Q: What is the target, and where does the binder sit on it?

A: The target is a bacterial flavodoxin from the Terrabacteria group. The binder, a nanobody, sits across surface loops and the arginine-bearing helices beside them.

Q: Here is the target sequence: MRALVVYESMFGSTRIIAEAIAIGLSTQGVDVEASEVGTTSPRVEDDIDLLVVGAPTHTFTLSRPQTRSAAADQAAAPLVSTGMGLREWLNKLPRGGDMAVAAFDTHADKKVPGSASRAAHRRLRRRGYRAVLPAECFYVAGMQGPLVDGEIDRARTWGAELAITLQQSHGARATG

And here is the starting nanobody: EVQLVESGGGLVQAGGSLRLSCVASGITISDDDHAWYRQPPGNERDWVATITPDGSAYADSVKGRFTVSRDNAKNTLYLQMNSLEPEDTATYYCWDDDDDIWGQGTLVTVSS

The two are predicted to dock like this:
Amino acid sequence: MRALVVYESMFGSTRIIAEAIAIGLSTQGVDVEASEVGTTSPRVEDDIDLLVVGAPTHTFTLSRPQTRSAAADQAAAPLVSTGMGLREWLNKLPRGGDMAVAAFDTHADKKVPGSASRAAHRRLRRRGYRAVLPAECFYVAGMQGPLVDGEIDRARTWGAELAITLQQSHGARATG
Amino acid sequence: EVQLVESGGGLVQAGGSLRLSCVASGITISDDDHAWYRQPPGNERDWVATITPDGSAYADSVKGRFTVSRDNAKNTLYLQMNSLEPEDTATYYCWDDDDDIWGQGTLVTVSS
Repeated sequence: MRALVVYESMFGSTRIIAEAIAIGLSTQGVDVEASEVGTTSPRVEDDIDLLVVGAPTHTFTLSRPQTRSAAADQAAAPLVSTGMGLREWLNKLPRGGDMAVAAFDTHADKKVPGSASRAAHRRLRRRGYRAVLPAECFYVAGMQGPLVDGEIDRARTWGAELAITLQQSHGARATG
Repeated sequence: EVQLVESGGGLVQAGGSLRLSCVASGITISDDDHAWYRQPPGNERDWVATITPDGSAYADSVKGRFTVSRDNAKNTLYLQMNSLEPEDTATYYCWDDDDDIWGQGTLVTVSS
């Protein structure tokens, strides 16, 4: 079983969560790669069984060129993701296929409805992909971090849950 | 084609009210996240309110004064604006998240 974790990150928190999810997947025997969205082809290889996508929430959704430019103007150093965002990457993803999907985000305010992970989840579902679990939010204390205590561990657990859930689904079909 | 058309803007005195409408075509609004943004003269576009299947959220500057809603039968989003202040003067845009589509905007001018 192979997985690809594609992430957009501004100040590093989303990259950290993506890497923790990849560790969680690997503990269940999944061959996994985490890759920054700007360096990853949206033509995902046919042998990828699971695509996990993640991005920081800008207001309530996926970033836009304007919001990425605003973040870059406020930063003392280059952002982690300096090119195309996850929104544009998902718009280029082919429709259909047998690949399972999941979406996560980093999110600063628990009380604001809407999130980058829900926006990504909808886009994947509308393109015909099967989601393994509901979209998941991981919380940051502020725009530039840090991650809320325990969220890295929760991300590892969620990665393991993705793997177990997908493997159980395959096992149930084989016995039936 | 997907289109969003805002209407209901105009000139209003401080303390007054307006209801903005955003009519969608080519999409079904009930399944998506939508937002209202505004662009004050000479400034960048600012988030105002979001509506999702799970609820609504508002920028701090408009909480308690503005209400976002939708009418699925008319495929229309609304922004009810009460207790308007001169600082609310802006061009108001509705936005569809899934298609990343903006309307053309409707101008609201609040006089003191």

How do they meet?

A: Numbering runs sequentially along each chain, without an antibody scheme. Binder A35, Y37, W47, T50 and W95 surround target F60, while CDR2 lies against target V112 and P113. Aspartates in CDR1 and CDR3 face target R87, R118, R122, R123 and R126. All structures and effects on binding here are computed predictions, not laboratory measurements.

Q: The starting sequence is our working design. What does D to Q at position 33 do?

A: Binder D33, in CDR1, forms salt bridges with target R118 and R122. Predicted affinity stays about the same, and the substitution is not kept. Glutamine hydrogen-bonds to the backbone of target F60 instead, which may offset the lost charge pairing.

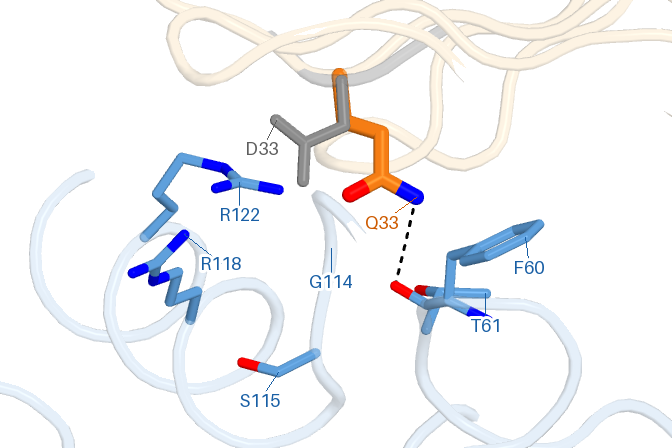
D to Q at position 33, with the old side chain gray, the new one orange, and target residues including F60, R118 and R122 blue. Here and below, any dashes link polar atoms that lie close in one sampled model; the text goes by what most predictions agree on, which may be fewer bonds.

Q: What about S to G at position 56?

A: Binder S56, in CDR2, only grazes target P113. The substitution is predicted to weaken binding, so serine stays. The variant has no reliable placement on the target. So slight a contact hardly explains this, though glycine may make the loop too flexible.

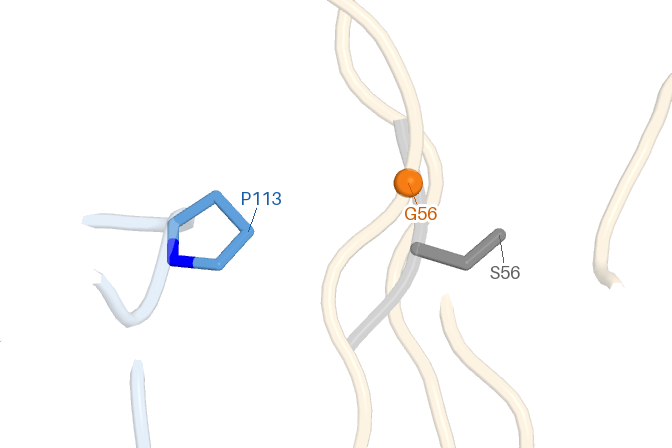
S to G at position 56, beside target P113.

Q: And A to L at position 57?

A: Binder A57, also in CDR2, rests against target V112 and P113. Predicted affinity decreases, and alanine is retained. The modelled complex is too uncertain to give contacts, but leucine may be awkwardly large here.

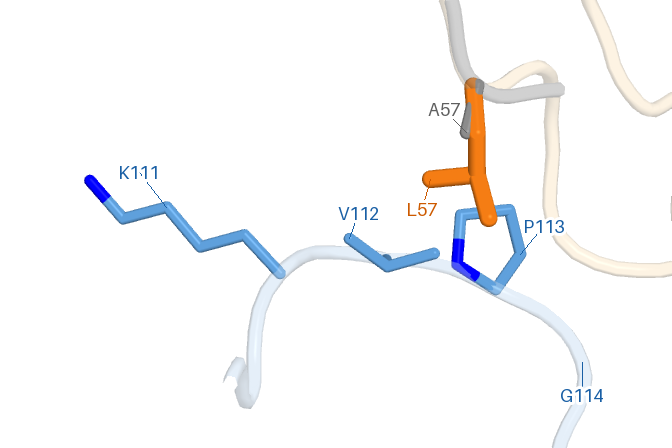
A to L at position 57, laid onto the earlier design's pose near target V112 and P113.

Q: How does D to S at position 100 fare?

A: Binder D100, in CDR3, lightly brushes target R64 and R87. Serine is predicted to impair binding and is dropped. No dependable arrangement emerges; losing a negative charge near these arginines may matter even without close contact.

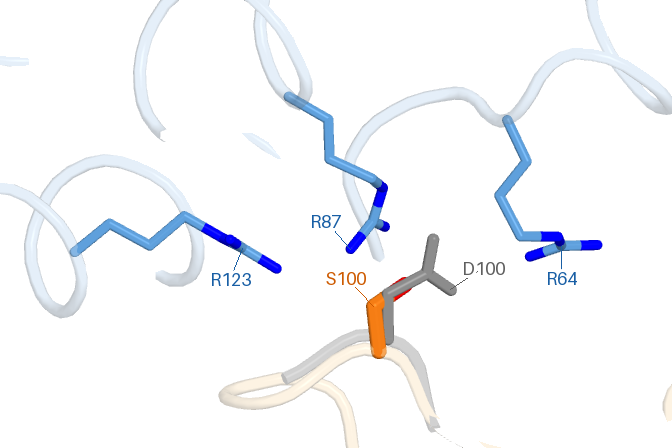
D to S at position 100, laid onto the earlier design's pose near target R64, R87 and R123.

Q: The next trial combines T to I at position 52, P to D at position 53 and S to T at position 56. What happens?

A: All lie in CDR2. Binder T52 packs against target P113, S56 grazes it, and P53 has no consistent partner. Predicted affinity increases greatly, and this becomes the working design.

Binder I52 now reaches target R118 as well as P113, D53 just meets R118, and T56 still grazes P113. Elsewhere, binder D31 gains a backbone hydrogen bond with target R122. Added nonpolar surface and an acid near arginine plausibly help, but no single substitution can be credited.

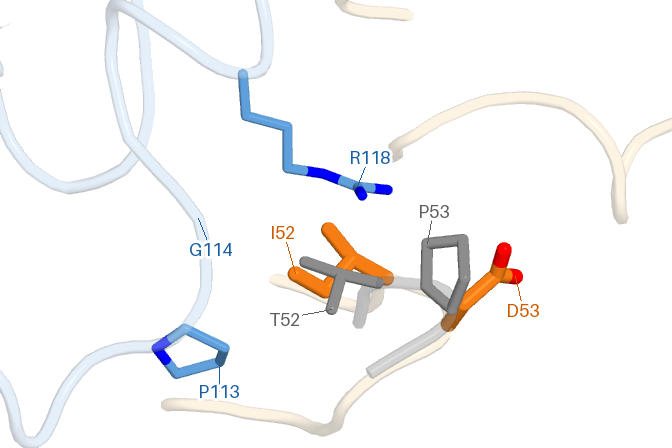
T to I at position 52 and P to D at position 53, with target P113, G114 and R118.

Q: What about A to Q at position 35, I to L at position 52 and G to L at position 55?

A: Binder A35, in CDR1, touches target F60. I52 lies against target P113 and R118, and G55 skims P113. The combination is predicted to weaken binding sharply and is discarded.

Binder Q35 hydrogen-bonds to the backbone of target T59, L52 keeps only R118, and L55 meets P113. Binder W95 and D97 lose target F60 while W47 and A57 gain it, and D33 loses its bridge to target R118. This rearrangement may be the cost, though its source is unresolved.

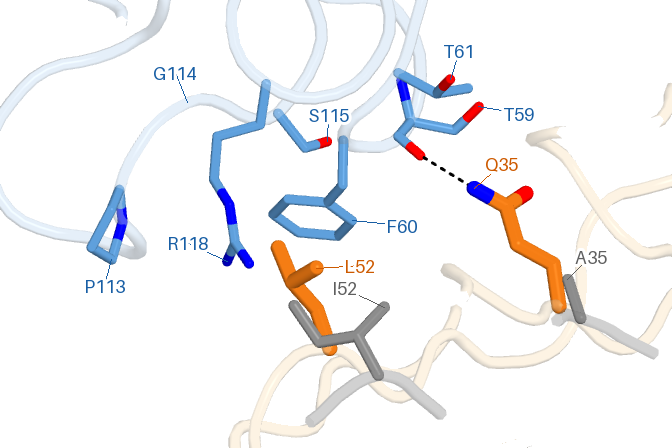
I to L at position 52 and A to Q at position 35, with target T59, F60, P113 and R118.

Q: And D to I at position 33, D to E at position 98 and D to Y at position 100?

A: Binder D33 pairs with target R118 and R122. In CDR3, D98 pairs with target R122 and R126, while D100 brushes R87 and N91. Predicted affinity decreases greatly, so the working design stands. The variant cannot be placed with confidence, perhaps because acids are removed from a strongly positive patch.

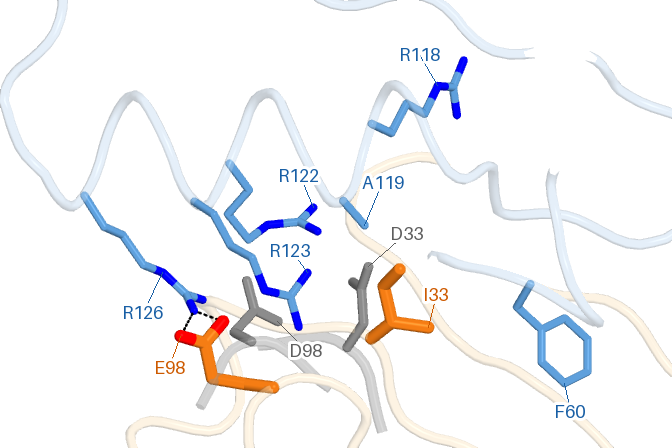
D to E at position 98 and D to I at position 33, with target R118, R122 and R126.

Q: What follows from D to F at position 31, I to P at position 52 and G to Q at position 55?

A: Binder D31, in CDR1, makes backbone hydrogen bonds with target R122 and R126. I52 contacts target P113 and R118, with G55 just touching P113. These substitutions are predicted to impair binding severely, and none is kept. There is no trustworthy pose to explain why, although proline could distort CDR2 and phenylalanine removes a charge near arginines.

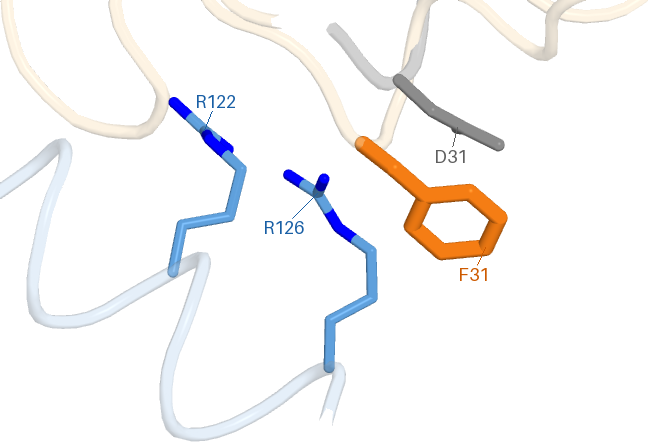
D to F at position 31, with target R122 and R126.

Q: How about D to T at position 33, D to R at position 98 and D to Y at position 100?

A: Between them, binder D33 and D98 bridge to target R118, R122 and R126, and D100 sits near R87 and N91. There is a large decrease in predicted affinity, and the aspartates stay. The variant's placement is uncertain. Removing these acids and introducing arginine probably turns some attraction into repulsion.

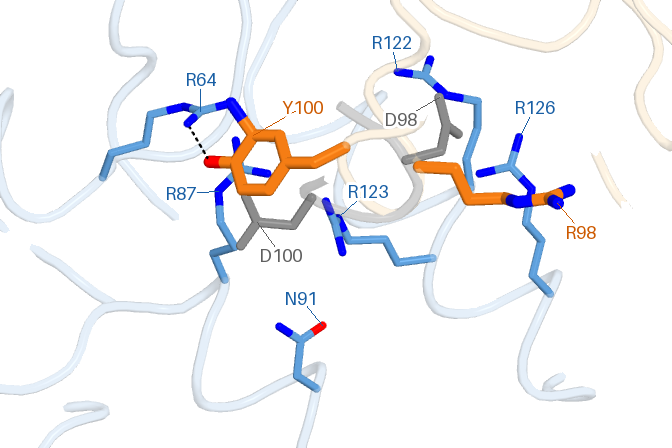
D to R at position 98 and D to Y at position 100, with target R87, N91, R122 and R126.

Q: What does D to N at position 33 do alone?

A: Binder D33 has its salt bridges to target R118 and R122. Asparagine is predicted to weaken binding and is not adopted. It touches R122 without charge pairing, and binder D31 loses its backbone hydrogen bond with target R126. Since the shape is similar, charge seems to matter in this working design, although the starting design tolerates glutamine.

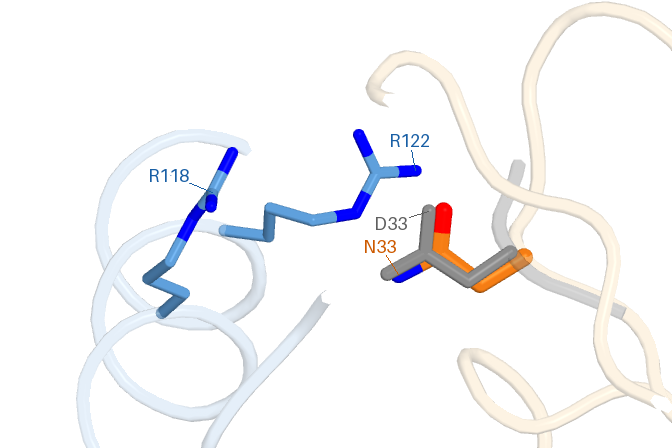
D to N at position 33, with target R118 and R122.

Q: And D to M at position 33?

A: The same bridges to target R118 and R122 are at stake. Predicted affinity decreases steeply, so D33 remains. Methionine lies against target F60 and T61, while binder A35 loses F60 and D31 loses its backbone hydrogen bonds. The nonpolar chain apparently abandons the arginines without offering the hydrogen bond that glutamine makes.

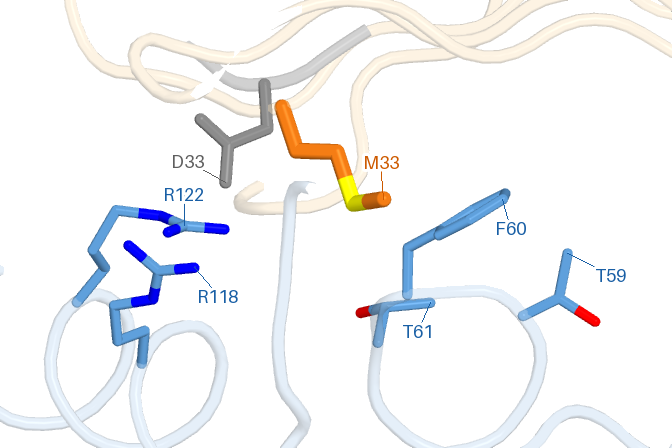
D to M at position 33, with target F60, T61, R118 and R122.

Q: What about G to E at position 55, A to L at position 57 and D to T at position 98?

A: Binder G55 skims target P113, A57 rests on it, and D98 pairs with target R122 and R126. Together, the substitutions are predicted to improve binding, and all enter the working design.

Binder E55 packs against target P113, and L57 spans F60, V112 and P113. T98 touches target R122 and R126 without salt bridges, while binder W47 and I52 gain target F60. Broader packing may outweigh the lost charge pairing, but leucine alone is predicted to weaken the starting design's binding, so not every substitution need be helping.

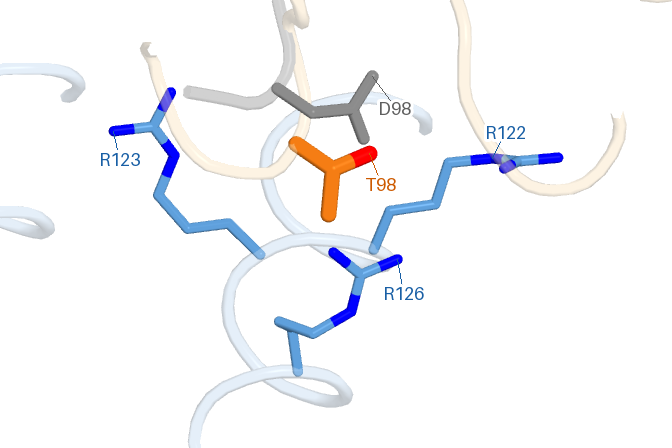
D to T at position 98, with target R122, R123 and R126.

Q: What comes of D to H at position 33, T to I at position 50 and D to N at position 100?

A: Binder D33 now bridges to target R118, and T50, in CDR2, touches F60. D100 pairs with target R64 and hydrogen-bonds to N91. This set is predicted to impair binding greatly and is left behind. No convincing complex results. Lost acids or crowding at target F60 could each contribute.

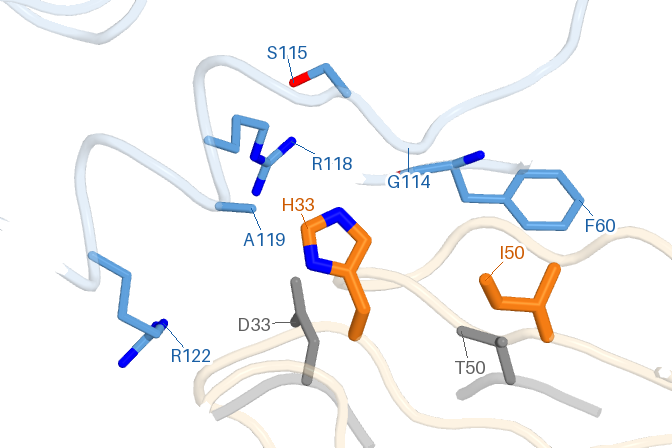
D to H at position 33 and T to I at position 50, with target F60, R118 and R122.

Q: And D to Y at position 99?

A: Binder D99, in CDR3, lies against target R126 and forms a salt bridge with it. Predicted affinity decreases markedly, so aspartate stays. Tyrosine preserves the packing but not the bridge, and binder D32 also loses its bridge to R126. An aromatic ring seems a poor substitute for charge here.

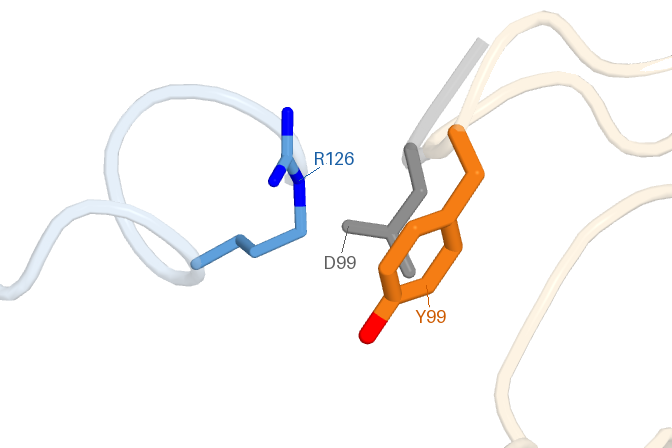
D to Y at position 99, beside target R126.

Q: What does L to G at position 57 do?

A: Binder L57 contacts target F60, V112 and P113. Glycine is predicted to strengthen binding and joins the working design. It only grazes V112 and P113, but binder W47 now reaches V112, A35 regains F60, and D33 recovers its bridge to target R122. Removing bulk may let the neighbors settle, consistent with the earlier result for leucine alone.

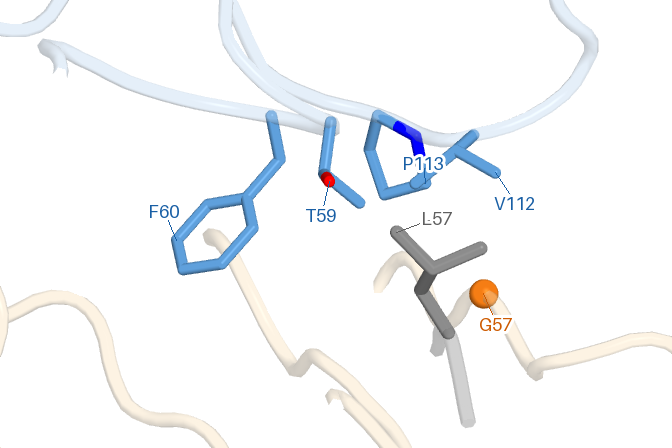
L to G at position 57, with target F60, V112 and P113.

Q: And T to D at position 98?

A: Binder T98 rests against target R126. Restoring aspartate is predicted to improve binding, and it is carried forward. D98 keeps that contact and bridges to target R122 and R126, although binder D99 loses its own bridge to R126. An acid able to reach both arginines probably suits this spot better.

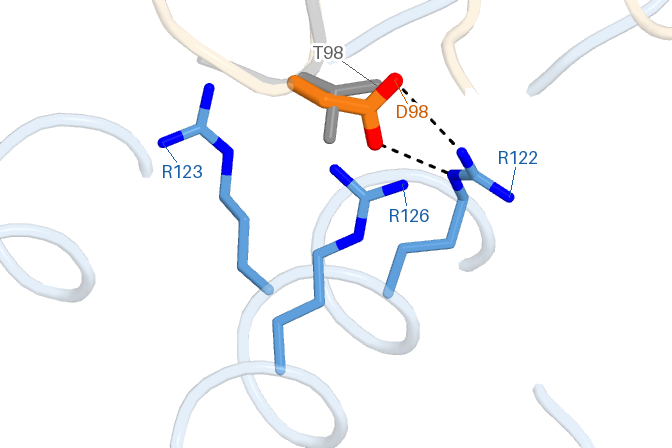
T to D at position 98, with target R122, R123 and R126.

Q: Which design is best overall?

A: That last working design, whose predicted affinity is far higher than at the start and whose interface is confidently modelled. It carries T to I at position 52, P to D at position 53, G to E at position 55, S to T at position 56 and A to G at position 57.

Its sequence is: EVQLVESGGGLVQAGGSLRLSCVASGITISDDDHAWYRQPPGNERDWVATIIDDETGYADSVKGRFTVSRDNAKNTLYLQMNSLEPEDTATYYCWDDDDDIWGQGTLVTVSS

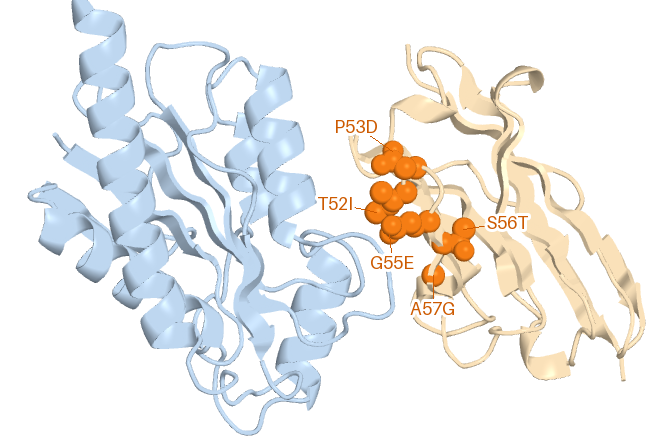
The final complex, with the target pale blue, the binder pale orange and side chains that differ from the start as orange spheres.

Q: So what does this target want from a binder?

A: The predictions favor acids facing its arginines. Binder D33 pairs with target R118 and R122, D98 with R122 and R126, and D32 with R126. D97 and D100 engage target R87 and R123. Single substitutions support aspartate at binder positions 33, 98, 99 and 100, though position 33 depends on context.

Around target F60, the modelled interface uses small or aromatic side chains at binder A35, Y37, W47 and T50, none tested alone. Near target P113 and R118, the predictions favor nonpolar I52, acidic D53 and E55, and T56, each introduced only in combination, along with a very small residue at binder position 57.

They disfavor stripping negative charge from CDR1 or CDR3, glycine at position 56, and bulk at position 57, even when that bulk adds contacts.